Designing a minibinder against a family 4 glycosyl hydrolase

The chemical problem at this site was to satisfy two kinds of surface at once: a strand edge, whose backbone needs hydrogen-bond partners, and an adjoining hydrophobic patch bordered by charged side chains. The target was a sequence from the bacterial alpha-galactosidases/6-phospho-beta-glucosidases, family 4 of the glycosyl hydrolases, and the binder had 68 residues. All structures and binding effects described here were inferred by computation, not observed.

Target: MNKITFMGAGSTVFVRNVLGDCMCTQSLRDWEFALYDIDPVRLQESFEIISAMNRTKGGHGKVTAYLGVENRKEALRGGPIRNQRHPSGPL

Starting binder: DNEYGIFIQTKNGDVYYPIDVDKLESEEDKEEAAKEIFEMIFDAIDEPHSEESYQQILAAVKALKAAA

Computed backbone of the complex, before any changes:
């Protein structure tokens, strides 16, 4: 799954304007929209707004939220698998 | 303290655009940042570019500067 991650996503007007346009674009609307911030209140507000917008646009995308520096790597990790053939360790 | 940026991950590769709000002083600086963000997003896909999409991104850059 293609992924776009916003660092500083507590800036709600910023993420709403960019992602609103992405969700109207057929090639972008089924992506993962990852939101990262260190402010829990502002991040939750952005997450609720963007999740509601995704539902209104048909629910094609995946909206995720990552709070705090301890989750920064996960916010920037993932995305589409690119021909990665590696033996898995035992799990 | 807050970090601003956009990271795009596609099957063709990854692109990171860090946003330095302190460098968004003039209208020309904001327009250039909006152009780079617009191109990064829409060059990653095979879709026609639109003036409305650019204007929404420009409004977003201005809002980010005002909030920072």
């Amino acid at each position: 799954m293609n992924k776009i991650t916003f660092m500083g996503a507590g800036s709600t007007v910023f993420v709403r304007n960019v992602l609103g346009d992405c969700m109207c674009t057929q090639s972008l609307r089924d992506w993962e929209f990852a939101l990262y911030d260190i402010d829990p209140v502002r991040l939750q507000e952005s997450f609720e707004i963007i999740s509601a917008m995704n539902r209104t646009k048909g629910g094609h995308g995946k909206v995720t939220a990552y709070l705090g520096v301890e989750n920064r790597k996960e916010a920037l990790r993932g995305g589409p698998i690119r021909n990665q053939r590696h033996p898995s360790g035992p799990l | 303290d807050n970090e601003y940026g956009i990271f795009i991950q596609t099957k063709n590769g990854d692109v990171y655009y860090p946003i330095d709000v302190d460098k968004l002083e003039s209208e020309e600086d904001k327009e250039e940042a909006a152009k780079e963000i617009f191109e990064m997003i829409f060059d990653a896909i095979d879709e026609p570019h639109s003036e409305e999409s650019y204007q929404q991104i420009l409004a977003a850059v201005k809002a980010l500067k005002a909030a920072a």

In the starting model, the binder's first strand paired with the target's through backbone hydrogen bonds, from binder Gly5, Phe7 and Gln9 to target Met7, Thr5 and Lys3. The binder's first helix covered target Leu28, and its second lay against target Val13 and Phe14. Every substitution was made in the binder, and each mutant was compared with its parent, the best design up to that point.

The mutant p.Gly13Ile/p.Ala60Val gave a large predicted loss. Position 13, in the second strand, only grazed target Arg82 before and after. In the second helix, Ala60 had rested on target Phe14, whereas Val60 met Val18 in a shifted pose, and binder Ile6 and Ile19 also left Phe14. The branched valine may have crowded the interface, although it was not tested alone.

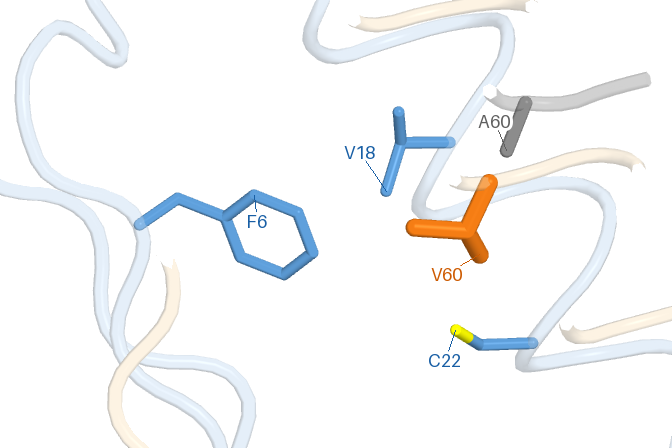
The p.Ala60Val site near target Phe6, Val18 and Cys22, with the old binder laid onto the new pose, the old side chain gray, the new one orange and target residues blue. Only one of the repeated predictions is pictured each time, with dashes for its possible hydrogen bonds; some don't hold up in repeat predictions, and the text doesn't count them.

The substitution p.Gln9His was predicted to be harmless, though no improvement, so the parent stayed. Histidine kept the backbone bond to target Lys3 and lay against Gly78, but lacked glutamine's hydrogen bonds to the backbone of target Leu76 and Gly78. The salt bridge from binder Asp14 to target Arg82 also disappeared. Strand pairing seemed to matter more here than these peripheral polar contacts.

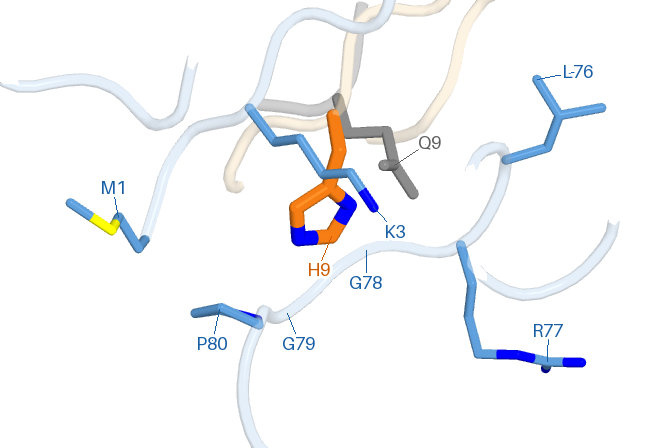
The p.Gln9His site with target Lys3 and residues Leu76 to Pro80.

With p.Ile6Lys, predicted affinity fell sharply. Ile6 had pointed from the first strand into a cluster formed by target Ile4, Phe6 and Phe14, and the mutant could not be placed reliably. Burying a charge among those nonpolar groups was probably too costly.

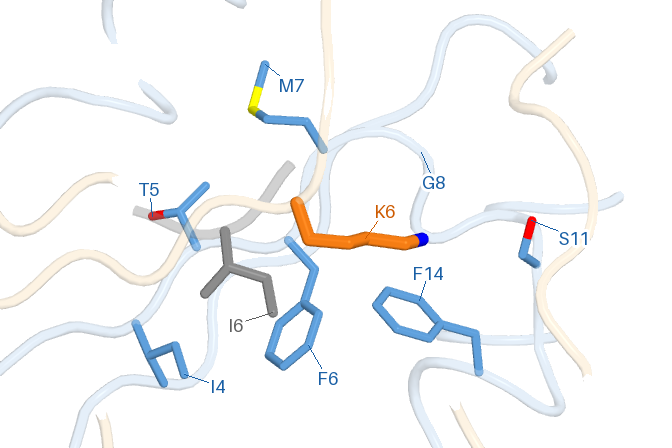
The p.Ile6Lys variant laid onto the earlier pose, near target Ile4, Phe6 and Phe14.

Computed binding went down steeply for p.Ile41Leu/p.Leu64Glu. In the first helix, Leu41 retained isoleucine's contacts with target Ile4 and Leu28 and added Trp31. Near the end of the second helix, Glu64 abandoned target Phe14 for a salt bridge with target Lys57. The binder moved, and its Glu3 lost hold of the target. Replacing a hydrophobic contact with a carboxylate was the likelier cause.

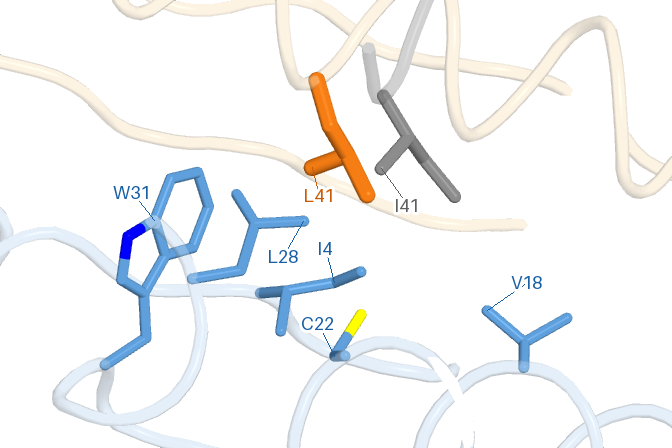
The p.Ile41Leu site with target Ile4, Leu28 and Trp31.

The mutant p.Glu3Trp/p.Asp14Pro was expected to be a much weaker binder. No dependable pose emerged. Glu3, in the loop before the first strand, had formed a salt bridge with target Arg72, and Asp14 another with target Arg82. Both charges were removed, and proline may also have distorted the second strand.

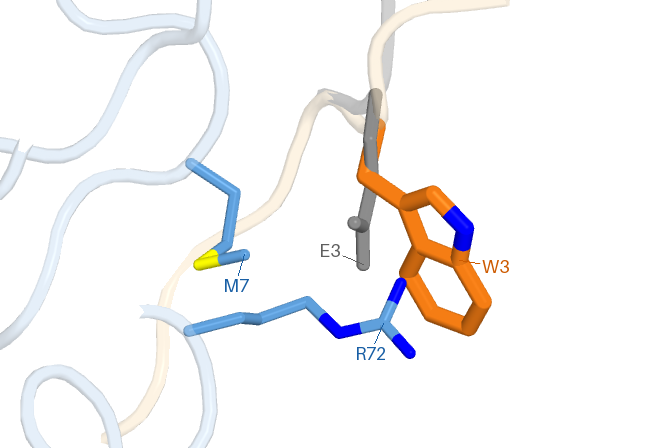
The p.Glu3Trp site with target Met7 and Arg72.

The pair p.Ile41Tyr/p.Glu47Ser was predicted to be very harmful. Ile41 had fitted against target Ile4 and Leu28, while Glu47, in the loop between the helices, had hydrogen-bonded to target Ser27. Tyrosine may have been too bulky or serine too short, but the mutant's placement was too uncertain to tell.

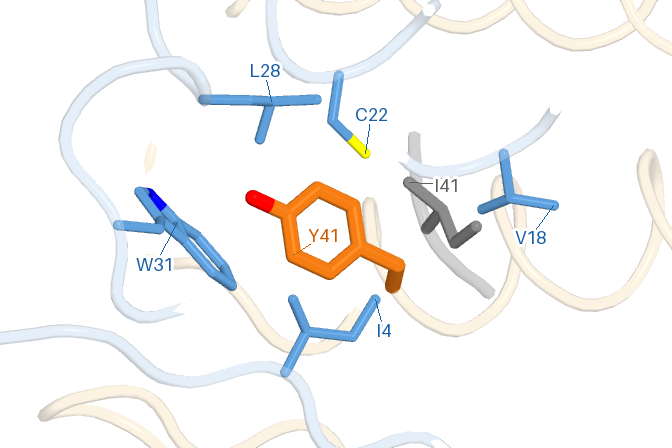
The p.Ile41Tyr site with target Ile4, Cys22 and Leu28.

For p.Gln9His/p.Leu64Ile, predicted affinity fell. His9 behaved as before and Ile64 still touched target Phe14, but binder Ile41 and Phe42 lost target Leu28. Since histidine alone had been tolerated, the cost probably came from Ile64, whose branching close to the backbone suits a helix less well than leucine's shape.

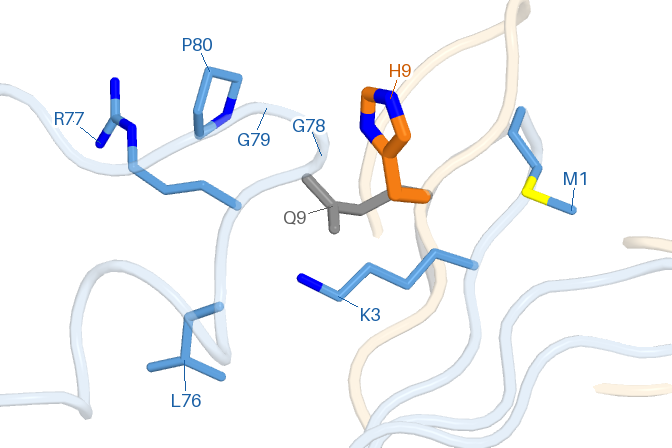
The p.Gln9His site with target Lys3, Leu76 and Gly78.

The substitution p.Val15Pro brought a predicted loss. Neither residue made a lasting contact with the target, yet binder Asp14 lost target Arg82 and binder Phe42 lost target Leu28. Proline has no amide hydrogen to donate, so it may have disturbed the second strand and affected the interface indirectly.

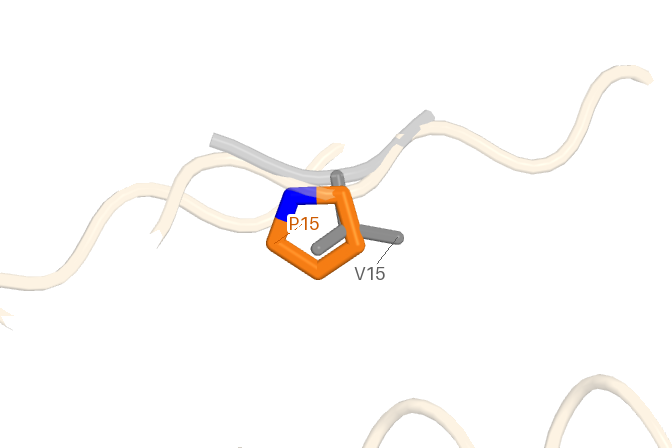
The p.Val15Pro site, with no target residue close enough to be drawn.

Computed binding went down with p.Glu3Tyr. Glutamate had lain against target Met7, bonded through its backbone to Gly8 and paired with Arg72. Tyrosine merely leaned on the arginine, and that contact apparently could not replace the charge pair and backbone bond.

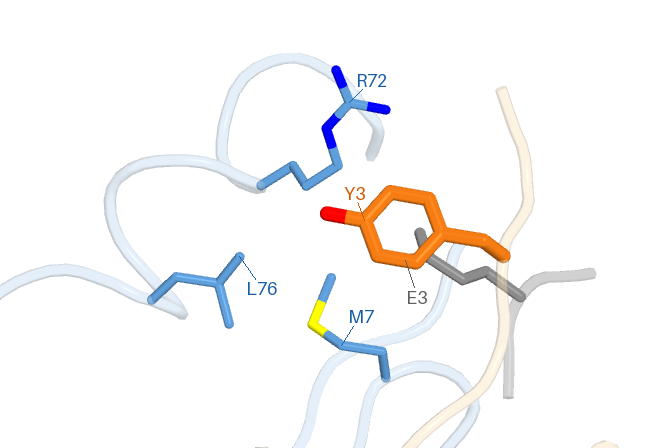
The p.Glu3Tyr site with target Met7, Arg72 and Leu76.

The mutant p.Asn2Glu/p.Ala60Gly produced a predicted gain and became the parent. Near the N terminus, Asn2 had hydrogen-bonded to target Asp37, whereas Glu2 put a like charge beside it, which hardly explained a gain. Gly60 only brushed target Phe14 and Asn17, but binder Ile37 now reached Phe14 and the backbone of binder Gln56 bonded to Asn17. Removing the methyl group may have let the helices settle closer, though neither substitution was isolated.

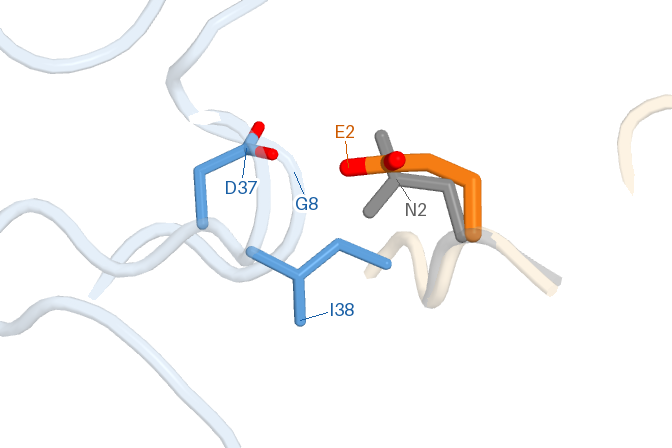
The p.Asn2Glu site with target Gly8, Asp37 and Ile38.

Predicted affinity fell a long way with p.Glu2Lys/p.Gly5Leu. Lys2 found no steady partner, despite the acidic target Asp37 that had neighbored Glu2. Leu5 kept the backbone bond to target Met7 and added side-chain contact with it, but the pose changed and binder Glu3 lost target Met7, Gly8 and Arg72. The leucine may have displaced the start of the strand.

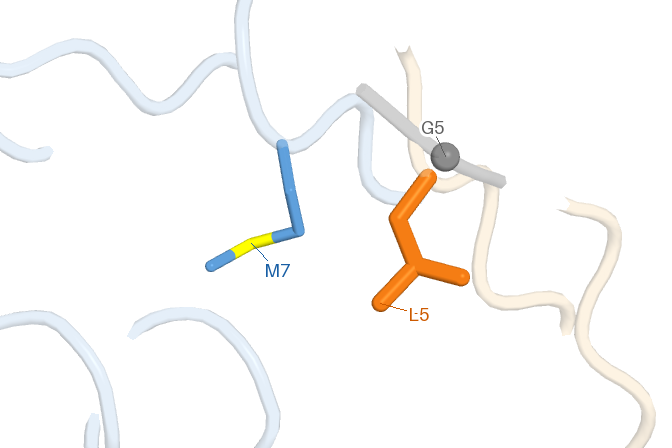
The p.Gly5Leu site with target Met7.

The pair p.Ile8Thr/p.Leu64Glu caused a large predicted loss. In the first strand, Ile8 had touched target Ile4 and Trp31, while threonine reached only Trp31. Glu64 gave up target Phe14 without finding another partner, and the binder shifted. Both substitutions made hydrophobic contact positions more polar, so either could have been responsible.

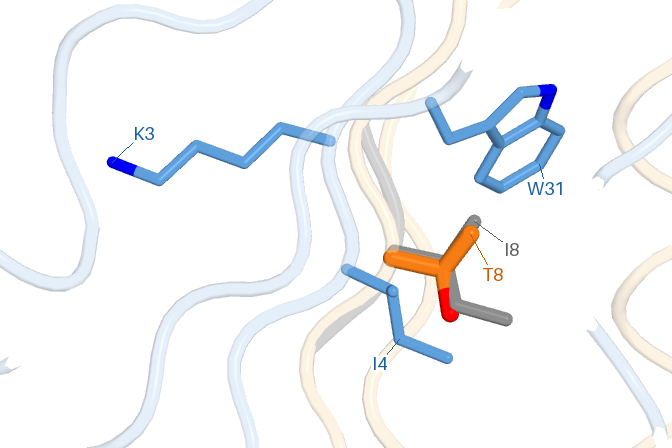
The p.Ile8Thr site with target Lys3, Ile4 and Trp31.

The mutant p.Gln56Ile/p.Leu64Met was expected to be a far weaker binder. In the second helix, Ile56 lost the backbone bond to target Asn17 and made only glancing contact there and at Asp21. Met64 scarcely reached target Phe14, on which leucine had rested. The helix seemed less well seated, though the two effects could not be separated.

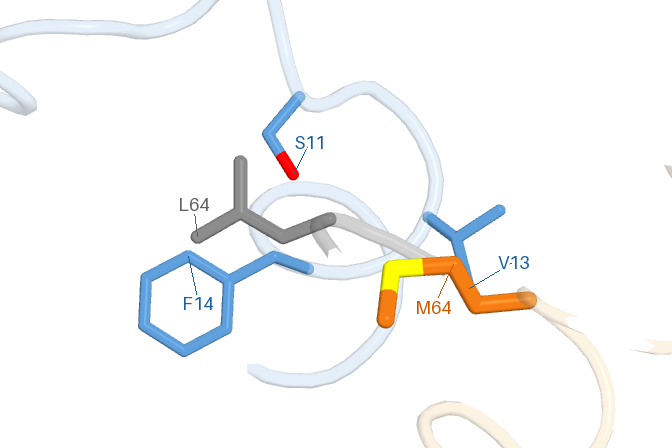
The p.Leu64Met site with target Ser11, Val13 and Phe14, the old binder laid onto the new pose.

On its own, p.Gly5Asn was predicted to be severely harmful. The backbone bond to target Met7 survived, but the binder moved and its Glu3 lost target Met7 and Gly8. Together with the leucine mutant, this suggested that position 5 needed glycine's small size or its backbone freedom.

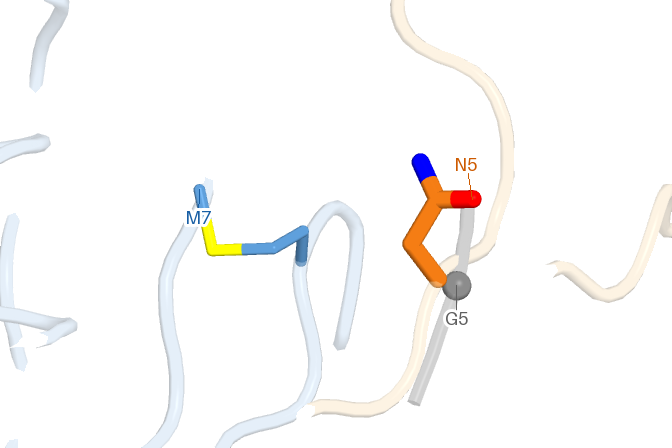
The p.Gly5Asn site with target Met7.

With p.Glu2Asp/p.Glu47Met, computed binding went down. The shorter Asp2 no longer approached target Asp37 and had no persistent contact. Met47 stayed against target Thr25 but could not reproduce glutamate's hydrogen bond to Ser27, a plausible but unisolated source of the loss.

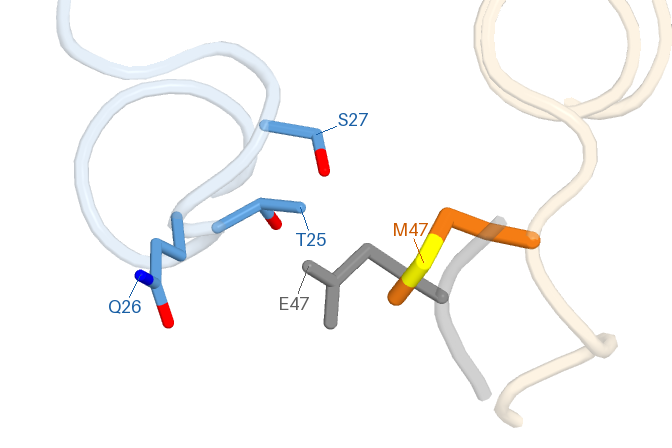
The p.Glu47Met site with target Thr25, Gln26 and Ser27.

The mutant p.Glu3Asp/p.Ile6Leu gave a predicted loss. Asp3 preserved the backbone bond to target Gly8 and the salt bridge to Arg72, but no longer lay against Met7. Leu6 touched the same target residues as isoleucine: Ile4, Phe6 and Phe14. The shorter acid, or leucine's lower preference for strands, may have accounted for the difference.

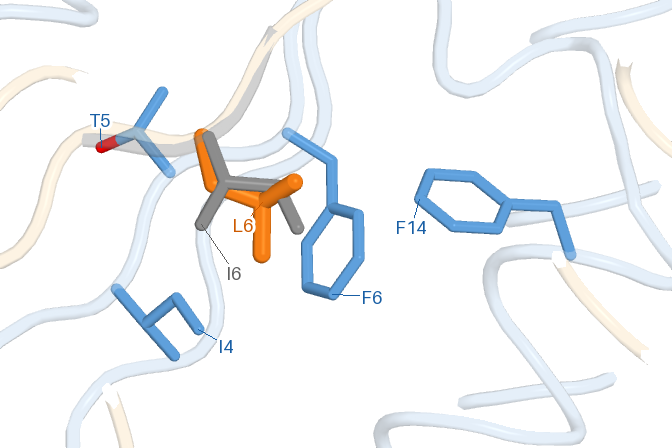
The p.Ile6Leu site with target Ile4, Thr5, Phe6 and Phe14.

Predicted affinity rose with p.Gln56Arg, which was carried forward. Arginine kept the backbone bond to target Asn17 and added a salt bridge to Asp21, which binder Phe42 now touched too. The long, positive side chain suited this acidic spot, apparently outweighing lost contacts with target Ser27 and Leu28.

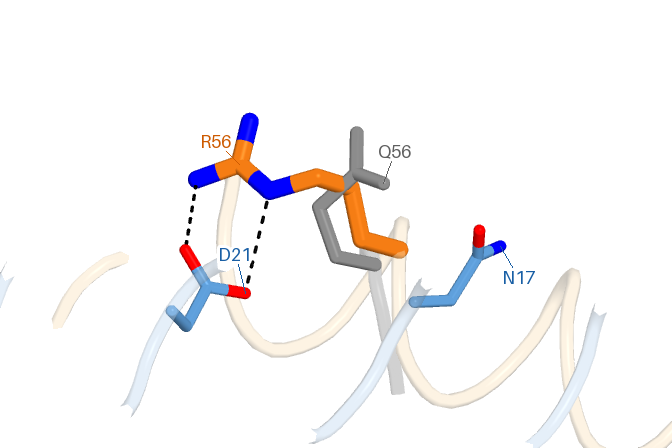
The p.Gln56Arg site with target Asn17 and Asp21.

The pair p.Phe38Leu/p.Ser53Pro was predicted to be helpful and joined the parent. Position 38, in the first helix, had no stable target contact in either form. Pro53 traded serine's hydrogen bond to target Asp21 for packing against it, while binder Ile41 reached target Cys22 and regained Leu28. Proline near the start of the second helix may have stiffened it, or leucine may have eased the binder's internal packing.

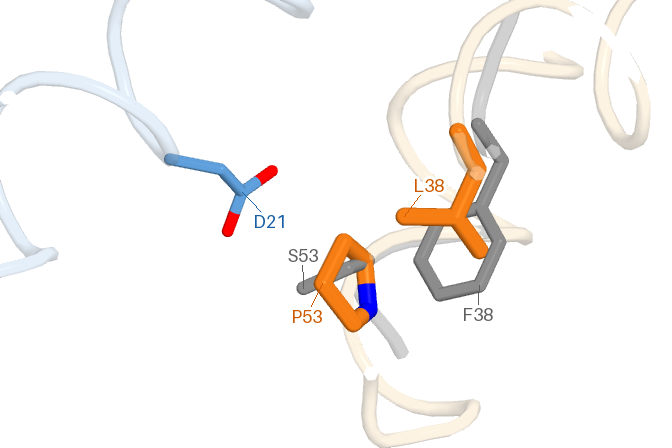
The p.Ser53Pro and p.Phe38Leu sites with target Asp21.

The substitution p.Phe7His left computed binding about level and was not retained. Like phenylalanine, histidine kept the strand's backbone bond to target Thr5 and lay against Leu76, suggesting that a more polar ring could serve here. The bridge from binder Asp14 to target Arg82 was again lost without evident cost.

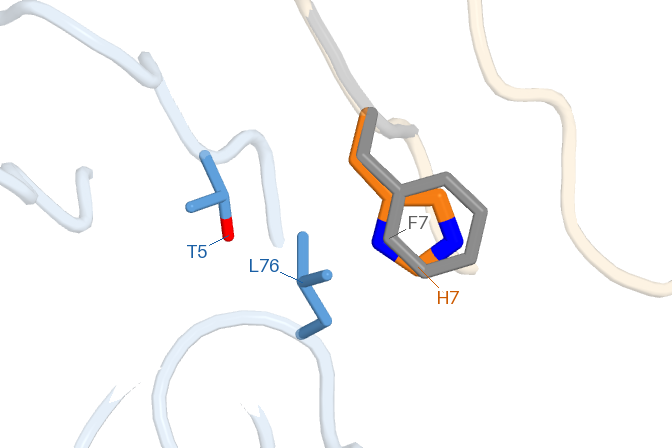
The p.Phe7His site with target Thr5 and Leu76.

The best design was therefore p.Asn2Glu/p.Phe38Leu/p.Ser53Pro/p.Gln56Arg/p.Ala60Gly. It had a confidently modelled interface and was expected to be a much stronger binder than the starting design.

Final binder: DEEYGIFIQTKNGDVYYPIDVDKLESEEDKEEAAKEILEMIFDAIDEPHSEEPYQRILAGVKALKAAA

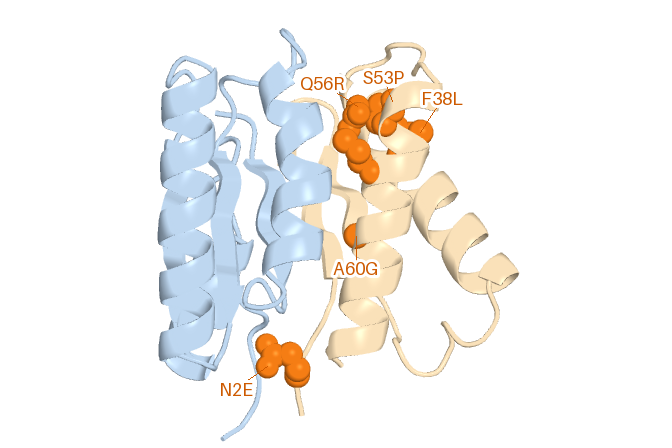
The final complex, with the target pale blue, the binder pale orange and side chains that differ from the start shown as orange spheres.

For this target, the predictions favored an intact binder strand paired with target Lys3, Thr5 and Met7, with glycine at position 5 and Glu3 reaching target Arg72. They favored hydrophobic binder residues over the target's nonpolar patch: Ile6 and Leu64 on Phe14, and Ile8 and Ile41 on Ile4, although only Ile6 was tested singly. At the rim, they favored Arg56 opposite target Asp21 and, less certainly, Glu47 beside target Ser27. Glu2 with Gly60, and Leu38 with Pro53, were supported only as pairs, while positions 7 and 9 each tolerated histidine. The predictions argued against charges in the hydrophobic patch, a side chain at position 5, an aromatic ring in place of Glu3, and proline in the binder's second strand.